# Tuning a nanobody against a MerR family regulator

The target is a MerR family transcriptional regulator from Pseudomonadota, possibly just one domain of it. Its site is a largely helical surface with adjoining loops, where a 126-residue nanobody sits.

Target sequence: MKIGELAERTGISVRMLRYYEAEGLLRPTRTGSGYRDFSEADAETAQRIRLLGSAGLNLRTIQQLLPCVQSDHPLFTPCDDLRRILTEQIELFDRRIEILNQSRSILAGFLSSAS

Starting nanobody: QVQLQESGGGLVQAGGSLRLSCAASGGTVSEYNMAWFRQAPGKAREFAAGIFAESGYTDYEDSVKGRFTISRDNAKNTMYLQMNSLKPEDTAVYYCAAVLSRGVGGGLDEEDMAYWGKGTQVTVSS

The predicted pose of the binder on its target:
């Protein structure tokens, strides 16, 4: 399929799809006329990139994860790196939550002394 | 938060060159997806060129590809648009725009942009 059809099917803008291709996350074939030809697998990959991005991961982290999440069959996609990367990202979120909890506690303390 | 100020517009003959600047204050340009949009008289504003914060990847509207070059100077906190081989069709008000790239999927499209400059006029005479 052409990039315009891929954009319509995935809900991802043409500029974002070009960005994914430029970063090596999508690798369409070229037609005889030189246009990009995206497969159904490319559409699935694009949707996974968007899902991981919505979880707050940057493209470099997504590049590391894609080999692990592109296969339904784990035997030939070793994902020790996947577990490590996800653990590190969760730890970063836990630290952000801890800071927010501390800030909330400070404000709650001021509120209780202001009565 | 970030304030954007364009400069470098003016009147130029066809075939000439101009360099637009977009100076940022209140924020660091390296954290923003940034783009130039242009609005010709009586037409909708449209994308001309953009640069992604994370990788520095650039994208261009087809009609300006090969003639326009977007770049960033982080030390000066400024984005540039080098416009070469200018045509009368390039006549427009040029706006710089920005959106934070972190934490929420950022783009380069007009609807993604959170901050806008006031615009600078570029007029290309035949």
């Amino acid at each position: 399929m052409k990039i315009g059809e891929l954009a319509e099917r995935t809900g991802i803008s043409v500029r974002m799809l070009r960005y994914y291709e430029a970063e090596g996350l999508l690798r369409p074939t070229r037609t005889g006329s030189g246009y990009r030809d995206f497969s159904e697998a490319d559409a699935e990959t694009a949707q996974r990139i968007r899902l991981l991005g919505s979880a707050g991961l940057n493209l470099r982290t997504i590049q590391q994860l894609l080999p692990c999440v592109q296969s339904d069959h784990p035997l030939f996609t070793p994902c020790d790196d996947l577990r490590r990367i996800l653990t590190e990202q969760i730890e970063l979120f836990d630290r952000r939550i801890e800071i927010l909890n501390q800030s909330r506690s400070i404000l709650a303390g001021f509120l209780s002394s202001a009565s | 938060q970030v304030q954007l100020q364009e400069s470098g517009g003016g009147l130029v003959q066809a075939g000439g060159s101009l360099r637009l600047s977009c100076a940022a204050s209140g924020g660091t340009v390296s954290e923003y997806n940034m783009a130039w949009f242009r609005q010709a008289p009586g037409k909708a504003r449209e994308f001309a060129a953009g640069i992604f914060a994370e990788s520095g990847y650039t994208d261009y509207e087809d009609s300006v590809k090969g003639r326009f070059t977007i770049s960033r100077d982080n030390a000066k906190n400024t984005m540039y648009l080098q416009m070469n081989s200018l045509k009368p069709e390039d006549t427009a008000v040029y706006y710089c725009a920005a959106v934070l790239s972190r934490g929420v999927g950022g783009g380069l499209d007009e609807e993604d942009m959170a901050y806008w400059g006031k615009g600078t006029q570029v007029t290309v005479s035949s």

Numbering is sequential along each chain, with no antibody scheme. All structures and outcomes here are computed predictions, untested by experiment.

At the start, the binder's CDR2 gathers F52, S55 and Y57 around target Y19, while its E54 reaches target N58 and L59. Binder F47, D59 and D109 meet target R15. Each step changes the best design so far, the parent.

## Step 1: E54M+G106H

The binder is altered by E54M+G106H, and its predicted grip is greatly loosened. In the parent, E54 accepts a hydrogen bond from the backbone of target L59, and G106 in CDR3 grazes target M16. Methionine is a poor substitute for that acceptor, but the variant cannot be placed reliably, so either change could be responsible.

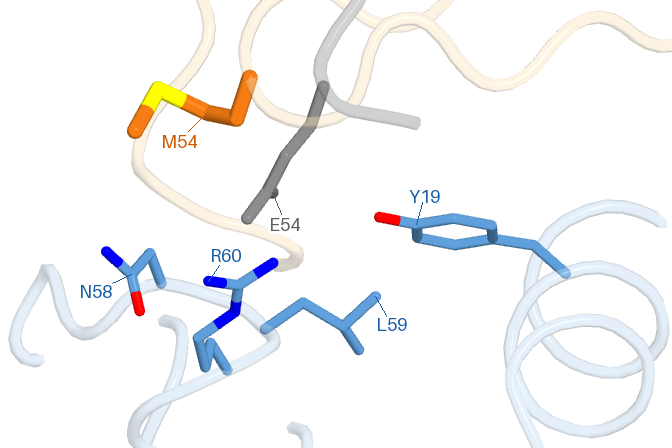
E54M near target N58, L59 and R60, with the old side chain gray, the new one orange and target residues blue. These views use one predicted model apiece and draw its polar contacts as dashes; a bond that most other predictions lack is treated as absent in the text.

## Step 2: F52G+E54Y

With F52G+E54Y, binding is expected to fall far below the parent's. Binder F52 normally lies against target M16 and Y19. Glycine removes that ring, while tyrosine replaces the neighboring carboxylate at 54. Both losses are plausible causes, though there is no trustworthy pose to inspect.

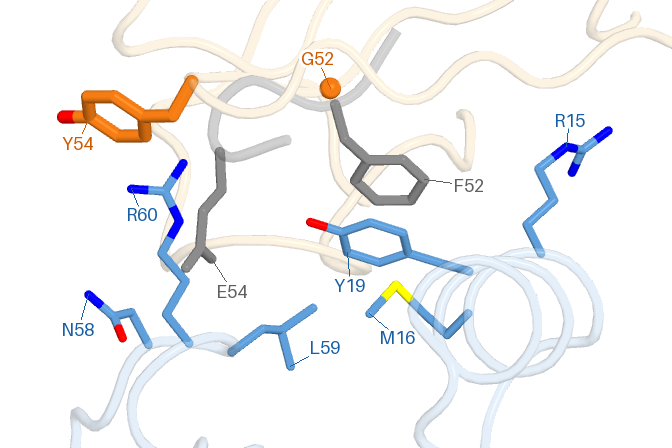
F52G+E54Y laid onto the parent's pose, near target M16, Y19, N58 and L59.

## Step 3: F52D+G106Q

The predicted effect of F52D+G106Q on binding is detrimental. Again the binder finds no convincing placement. Aspartate would put a charge where F52 covers the greasy surfaces of target M16 and Y19, probably a poor trade, although the glutamine may contribute.

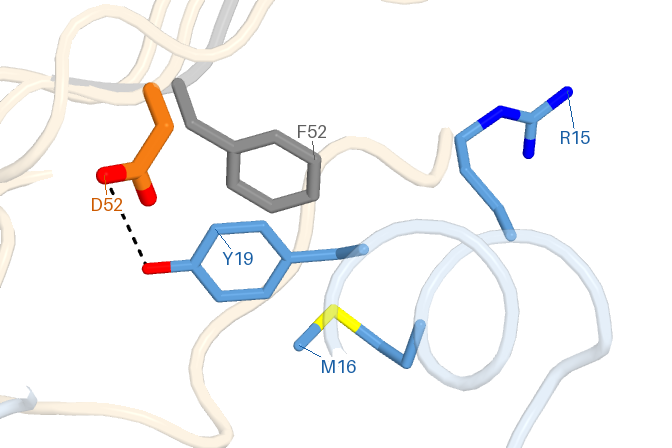
F52D beside target R15, M16 and Y19.

## Step 4: S55T+G106T

The S55T+G106T variant is predicted to associate far more readily, and becomes the parent. Binder S55 hydrogen bonds to target Y19 and E23; T55 keeps the bond to Y19 and rests against both residues. T106 only brushes target M16, as glycine does. The contacts suggest that the extra methyl at 55 improves the fit, but the two changes are not separated.

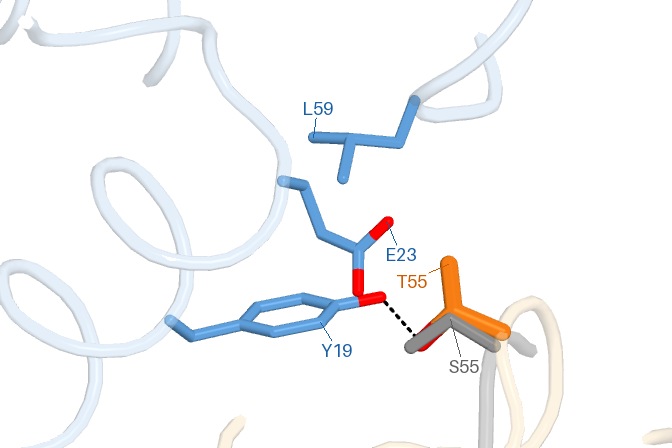
S55T beside target Y19, E23 and L59.

## Step 5: F52L+G103R

Introducing F52L+G103R sharply weakens the modelled grip and leaves no dependable pose. Leucine is hydrophobic but lacks the flat face that F52 offers target M16 and Y19. Binder G103 makes a main-chain hydrogen bond with target G53, and arginine may disturb that loop shape.

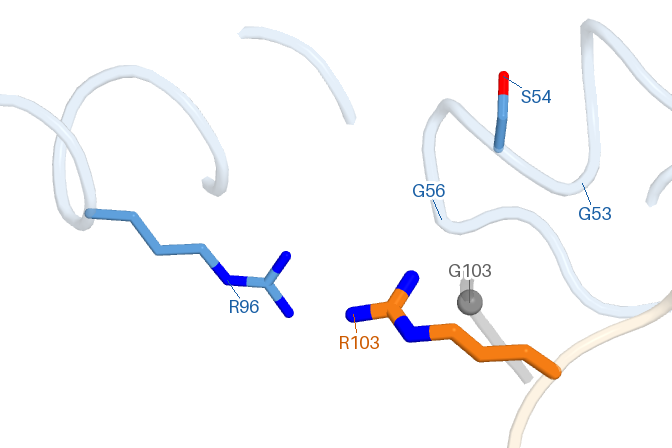
G103R with target G53, S54, G56 and R96.

## Step 6: T55G+V104S+T106S

With T55G+V104S+T106S, binding is expected to decrease. Binder G55 loses the hold on target Y19 and scarcely reaches E23, while S104 gives up valine's packing against target S54. Position 106 stays marginal. Smaller side chains seem to cost more than a new backbone hydrogen bond between binder E54 and target Y19 returns.

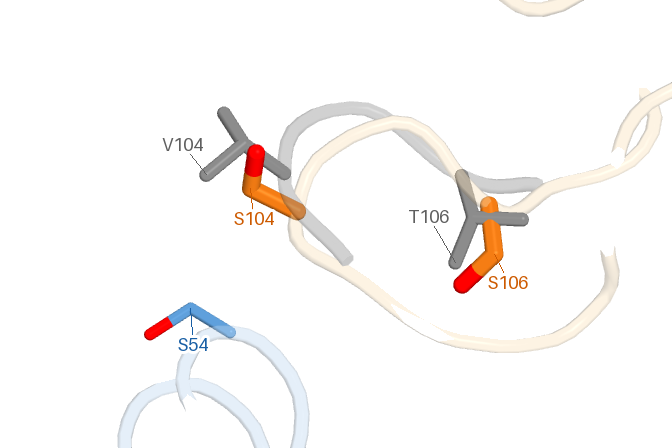
V104S+T106S with target S54.

## Step 7: S101P+V104L+L108I

The computed effect of S101P+V104L+L108I on binding is favorable, and all three changes carry forward. Whereas binder V104 leans on target S54, L104 settles among target M16, Y19, Y20, L59 and I62, with a main-chain hydrogen bond to target L57.

Position 101 still has no lasting contact, and I108 meets target R15 as leucine does, though binder D59 loses its salt bridge to that arginine. Filling the hydrophobic pocket is the likeliest explanation, but proline may also help by stiffening CDR3.

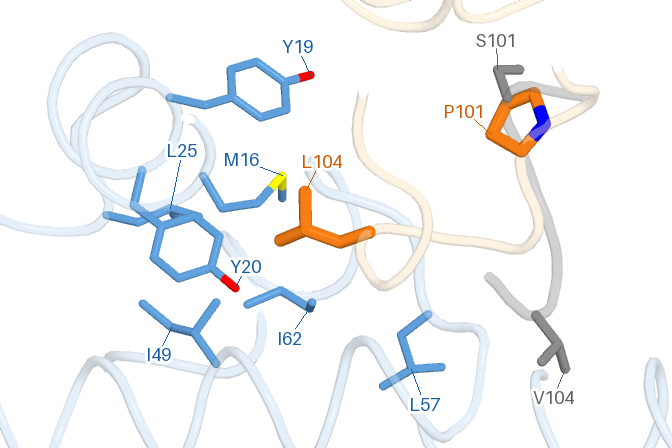
V104L+S101P, with the old binder laid onto the new pose, near target M16, Y19, Y20, L57 and I62.

## Step 8: T55K+Y57N+L104D

The T55K+Y57N+L104D variant is predicted to associate far less readily than the parent. K55 forms a salt bridge and N57 a hydrogen bond with target E23, but position 55 lets go of target Y19. D104 abandons most of the pocket for target N58 and the L59 backbone, contacts that binder E54 loses. The new polar pairings apparently cannot replace the buried hydrophobic surface.

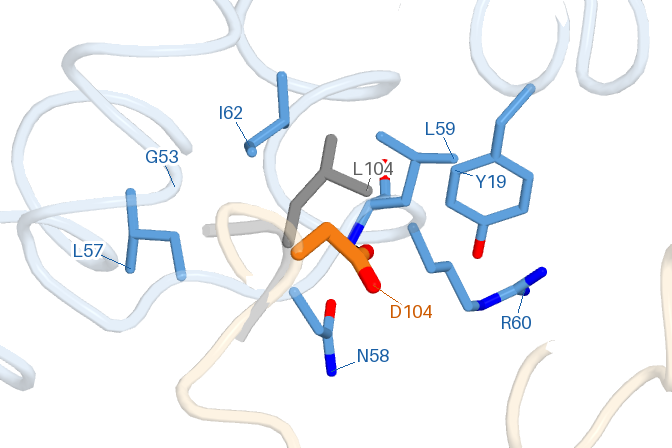
L104D among target Y19, L57, N58, L59 and I62.

## Step 9: Y32L+R102V

The binder takes on Y32L+R102V, and its predicted grip stays about the same, so the parent is retained. Position 32 in CDR1 has no persistent contact with either side chain, and both arginine and valine at 102 merely skim target G53 and G56.

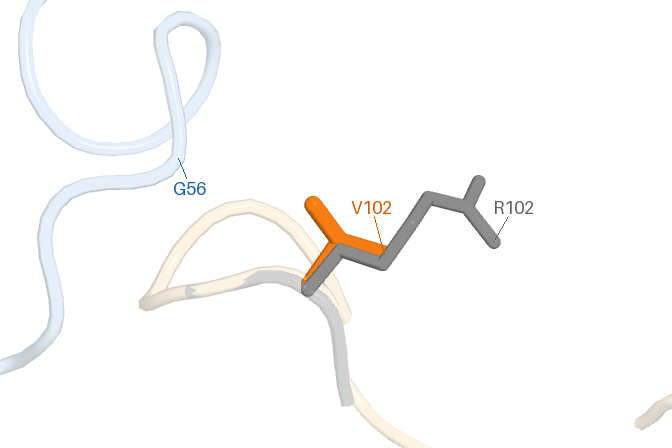
R102V near target G56.

## Step 10: T55D+G107N

With T55D+G107N, binding is expected to drop below the parent's. D55 keeps the hydrogen bond to target Y19 but brings a negative charge close to target E23, a likely penalty. Where G107 hardly reaches target M16, N107 packs against it and bonds to target S13. Meanwhile binder D109 loses S13 and L104 loses M16, so those gains may be mere exchanges.

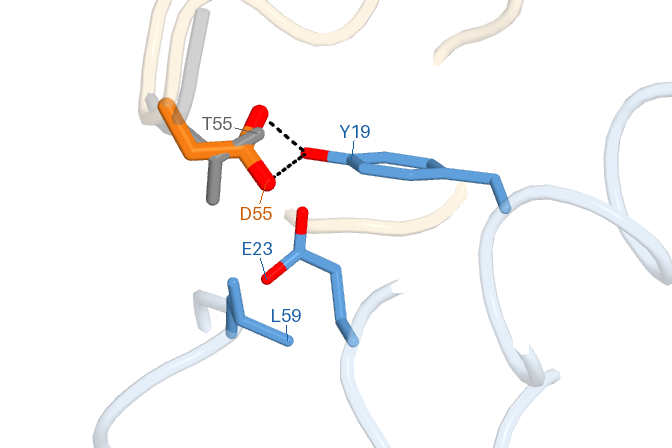
T55D beside target Y19, E23 and L59.

## Step 11: T55Q+G107D

The predicted effect of T55Q+G107D on binding is strongly detrimental. D107 engages target S13 and M16 and forms a salt bridge with R15. However, Q55 loses target Y19, and binder E54 comes away from target N58 and L59. The longer side chain may unseat CDR2, outweighing the additions.

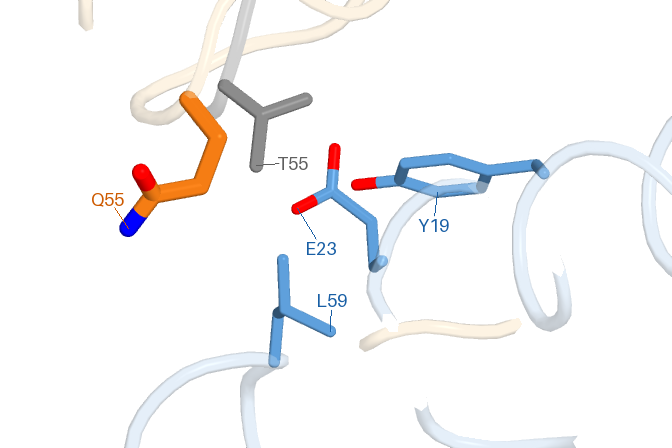
T55Q with target Y19, E23 and L59.

## Step 12: T55V+G105V+G107S

The T55V+G105V+G107S variant is modelled as associating less readily. Valine has threonine's shape without its hydroxyl, and V55 only grazes target Y19, E23 and L59, while binder E54 again detaches. V105 trades glycine's main-chain bond to target G53 for packing. S107 gains target S13 and M16, and binder E61 pairs with target R15, but these seem not to repay the lost hydrogen bonds.

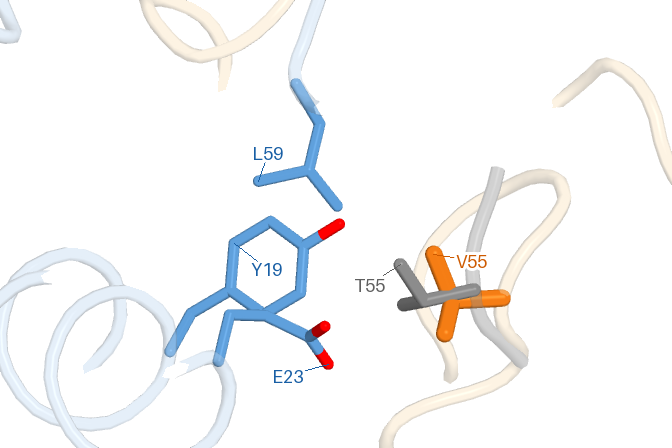
T55V near target Y19, E23 and L59.

## Step 13: T55S+G103L+G105M

Altering the binder by T55S+G103L+G105M loosens its predicted grip. S55 bonds to target E23 instead of Y19. L103 reaches target N58, and M105 spreads over target R50, G53 and S54 without glycine's backbone bond. Binder L104 gains target L25 but loses M16, suggesting that bulkier neighbors shift it within the pocket.

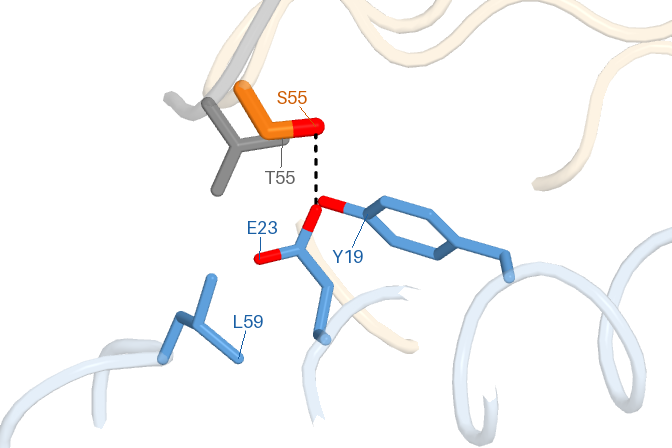
T55S beside target Y19, E23 and L59.

## Step 14: T55L+G103R

With T55L+G103R, binding is expected to decrease steeply. L55 retains only target E23, and R103 finds no stable partner where glycine lies lightly along target G56 to N58. Binder L104 loses both target M16 and its backbone bond to target L57, so both loops appear disturbed.

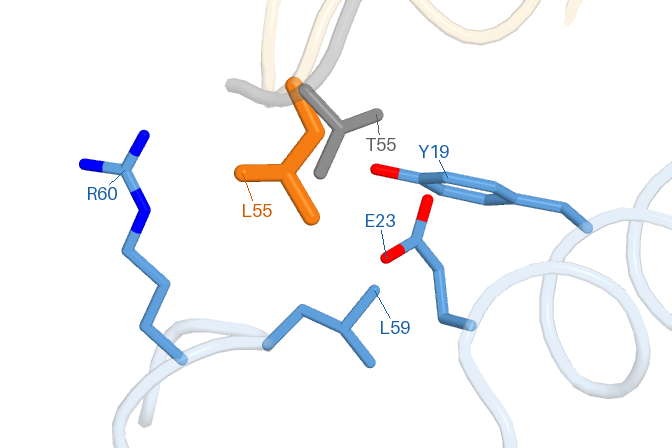
T55L with target Y19, E23, L59 and R60.

## Step 15: G103L+I108Y

The computed effect of G103L+I108Y on binding is very unfavorable. Y108 lies against target R15 as isoleucine does, and L103 now meets target S54. Binder L104 again loses target M16, and E54 loses target N58 and a bond to the R60 backbone. Crowding at 103 would fit the earlier steps, though the larger tyrosine may share the blame.

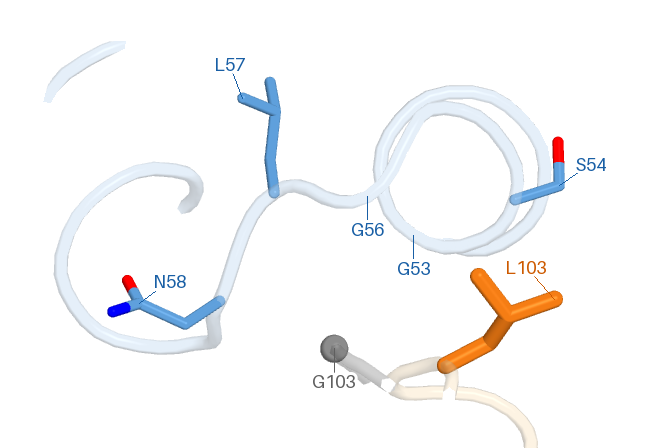
G103L near target G53, S54, G56, L57 and N58.

## Step 16: Y32L+L100R+R102V

The Y32L+L100R+R102V variant is predicted to associate about as readily as the parent, which stays. This is step 9 plus L100R, and neither leucine nor arginine at 100 holds a target contact, which probably explains the tolerance.

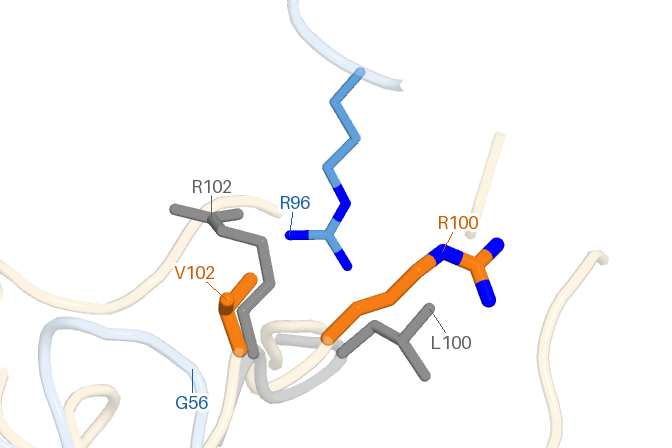
R102V+L100R with target G56 and R96.

## What the target asks of a binder

The best design comes from step 7 and carries S55T+S101P+V104L+G106T+L108I. It is predicted to bind far better than the start, with moderate confidence in the modelled interface.

Final sequence: QVQLQESGGGLVQAGGSLRLSCAASGGTVSEYNMAWFRQAPGKAREFAAGIFAETGYTDYEDSVKGRFTISRDNAKNTMYLQMNSLKPEDTAVYYCAAVLPRGLGTGIDEEDMAYWGKGTQVTVSS

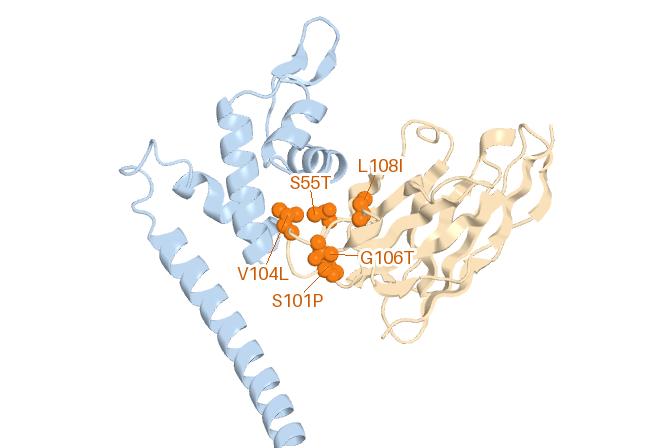
The final complex, with the target pale blue, the binder pale orange and side chains that differ from the start as orange spheres.

Because changes come in groups, preferences at single positions are inferences. In CDR3, the predictions favor leucine at 104, buried among target M16, Y19, Y20, L59 and I62. Glycines at 103 and 105 flank it, apparently letting the backbone bond to target L57 and G53.

In CDR2, they favor aromatic F52 and Y57 around target Y19, glutamate at 54 against the backbone of target L59 and R60, and threonine at 55, which offers Y19 both a hydroxyl and compact packing. At the target's basic patch, binder F47 and I108 cover R15, while acidic D109 and D59 pair with target R15 and R18 respectively.

Binder positions 32, 100 and 102 tolerate the changes tried. The predictions argue against removing the ring at 52, replacing E54 or T55, making 104 polar, or enlarging the glycines beside it. Extra hydrogen bonds and salt bridges bring no predicted net benefit when these central contacts are lost.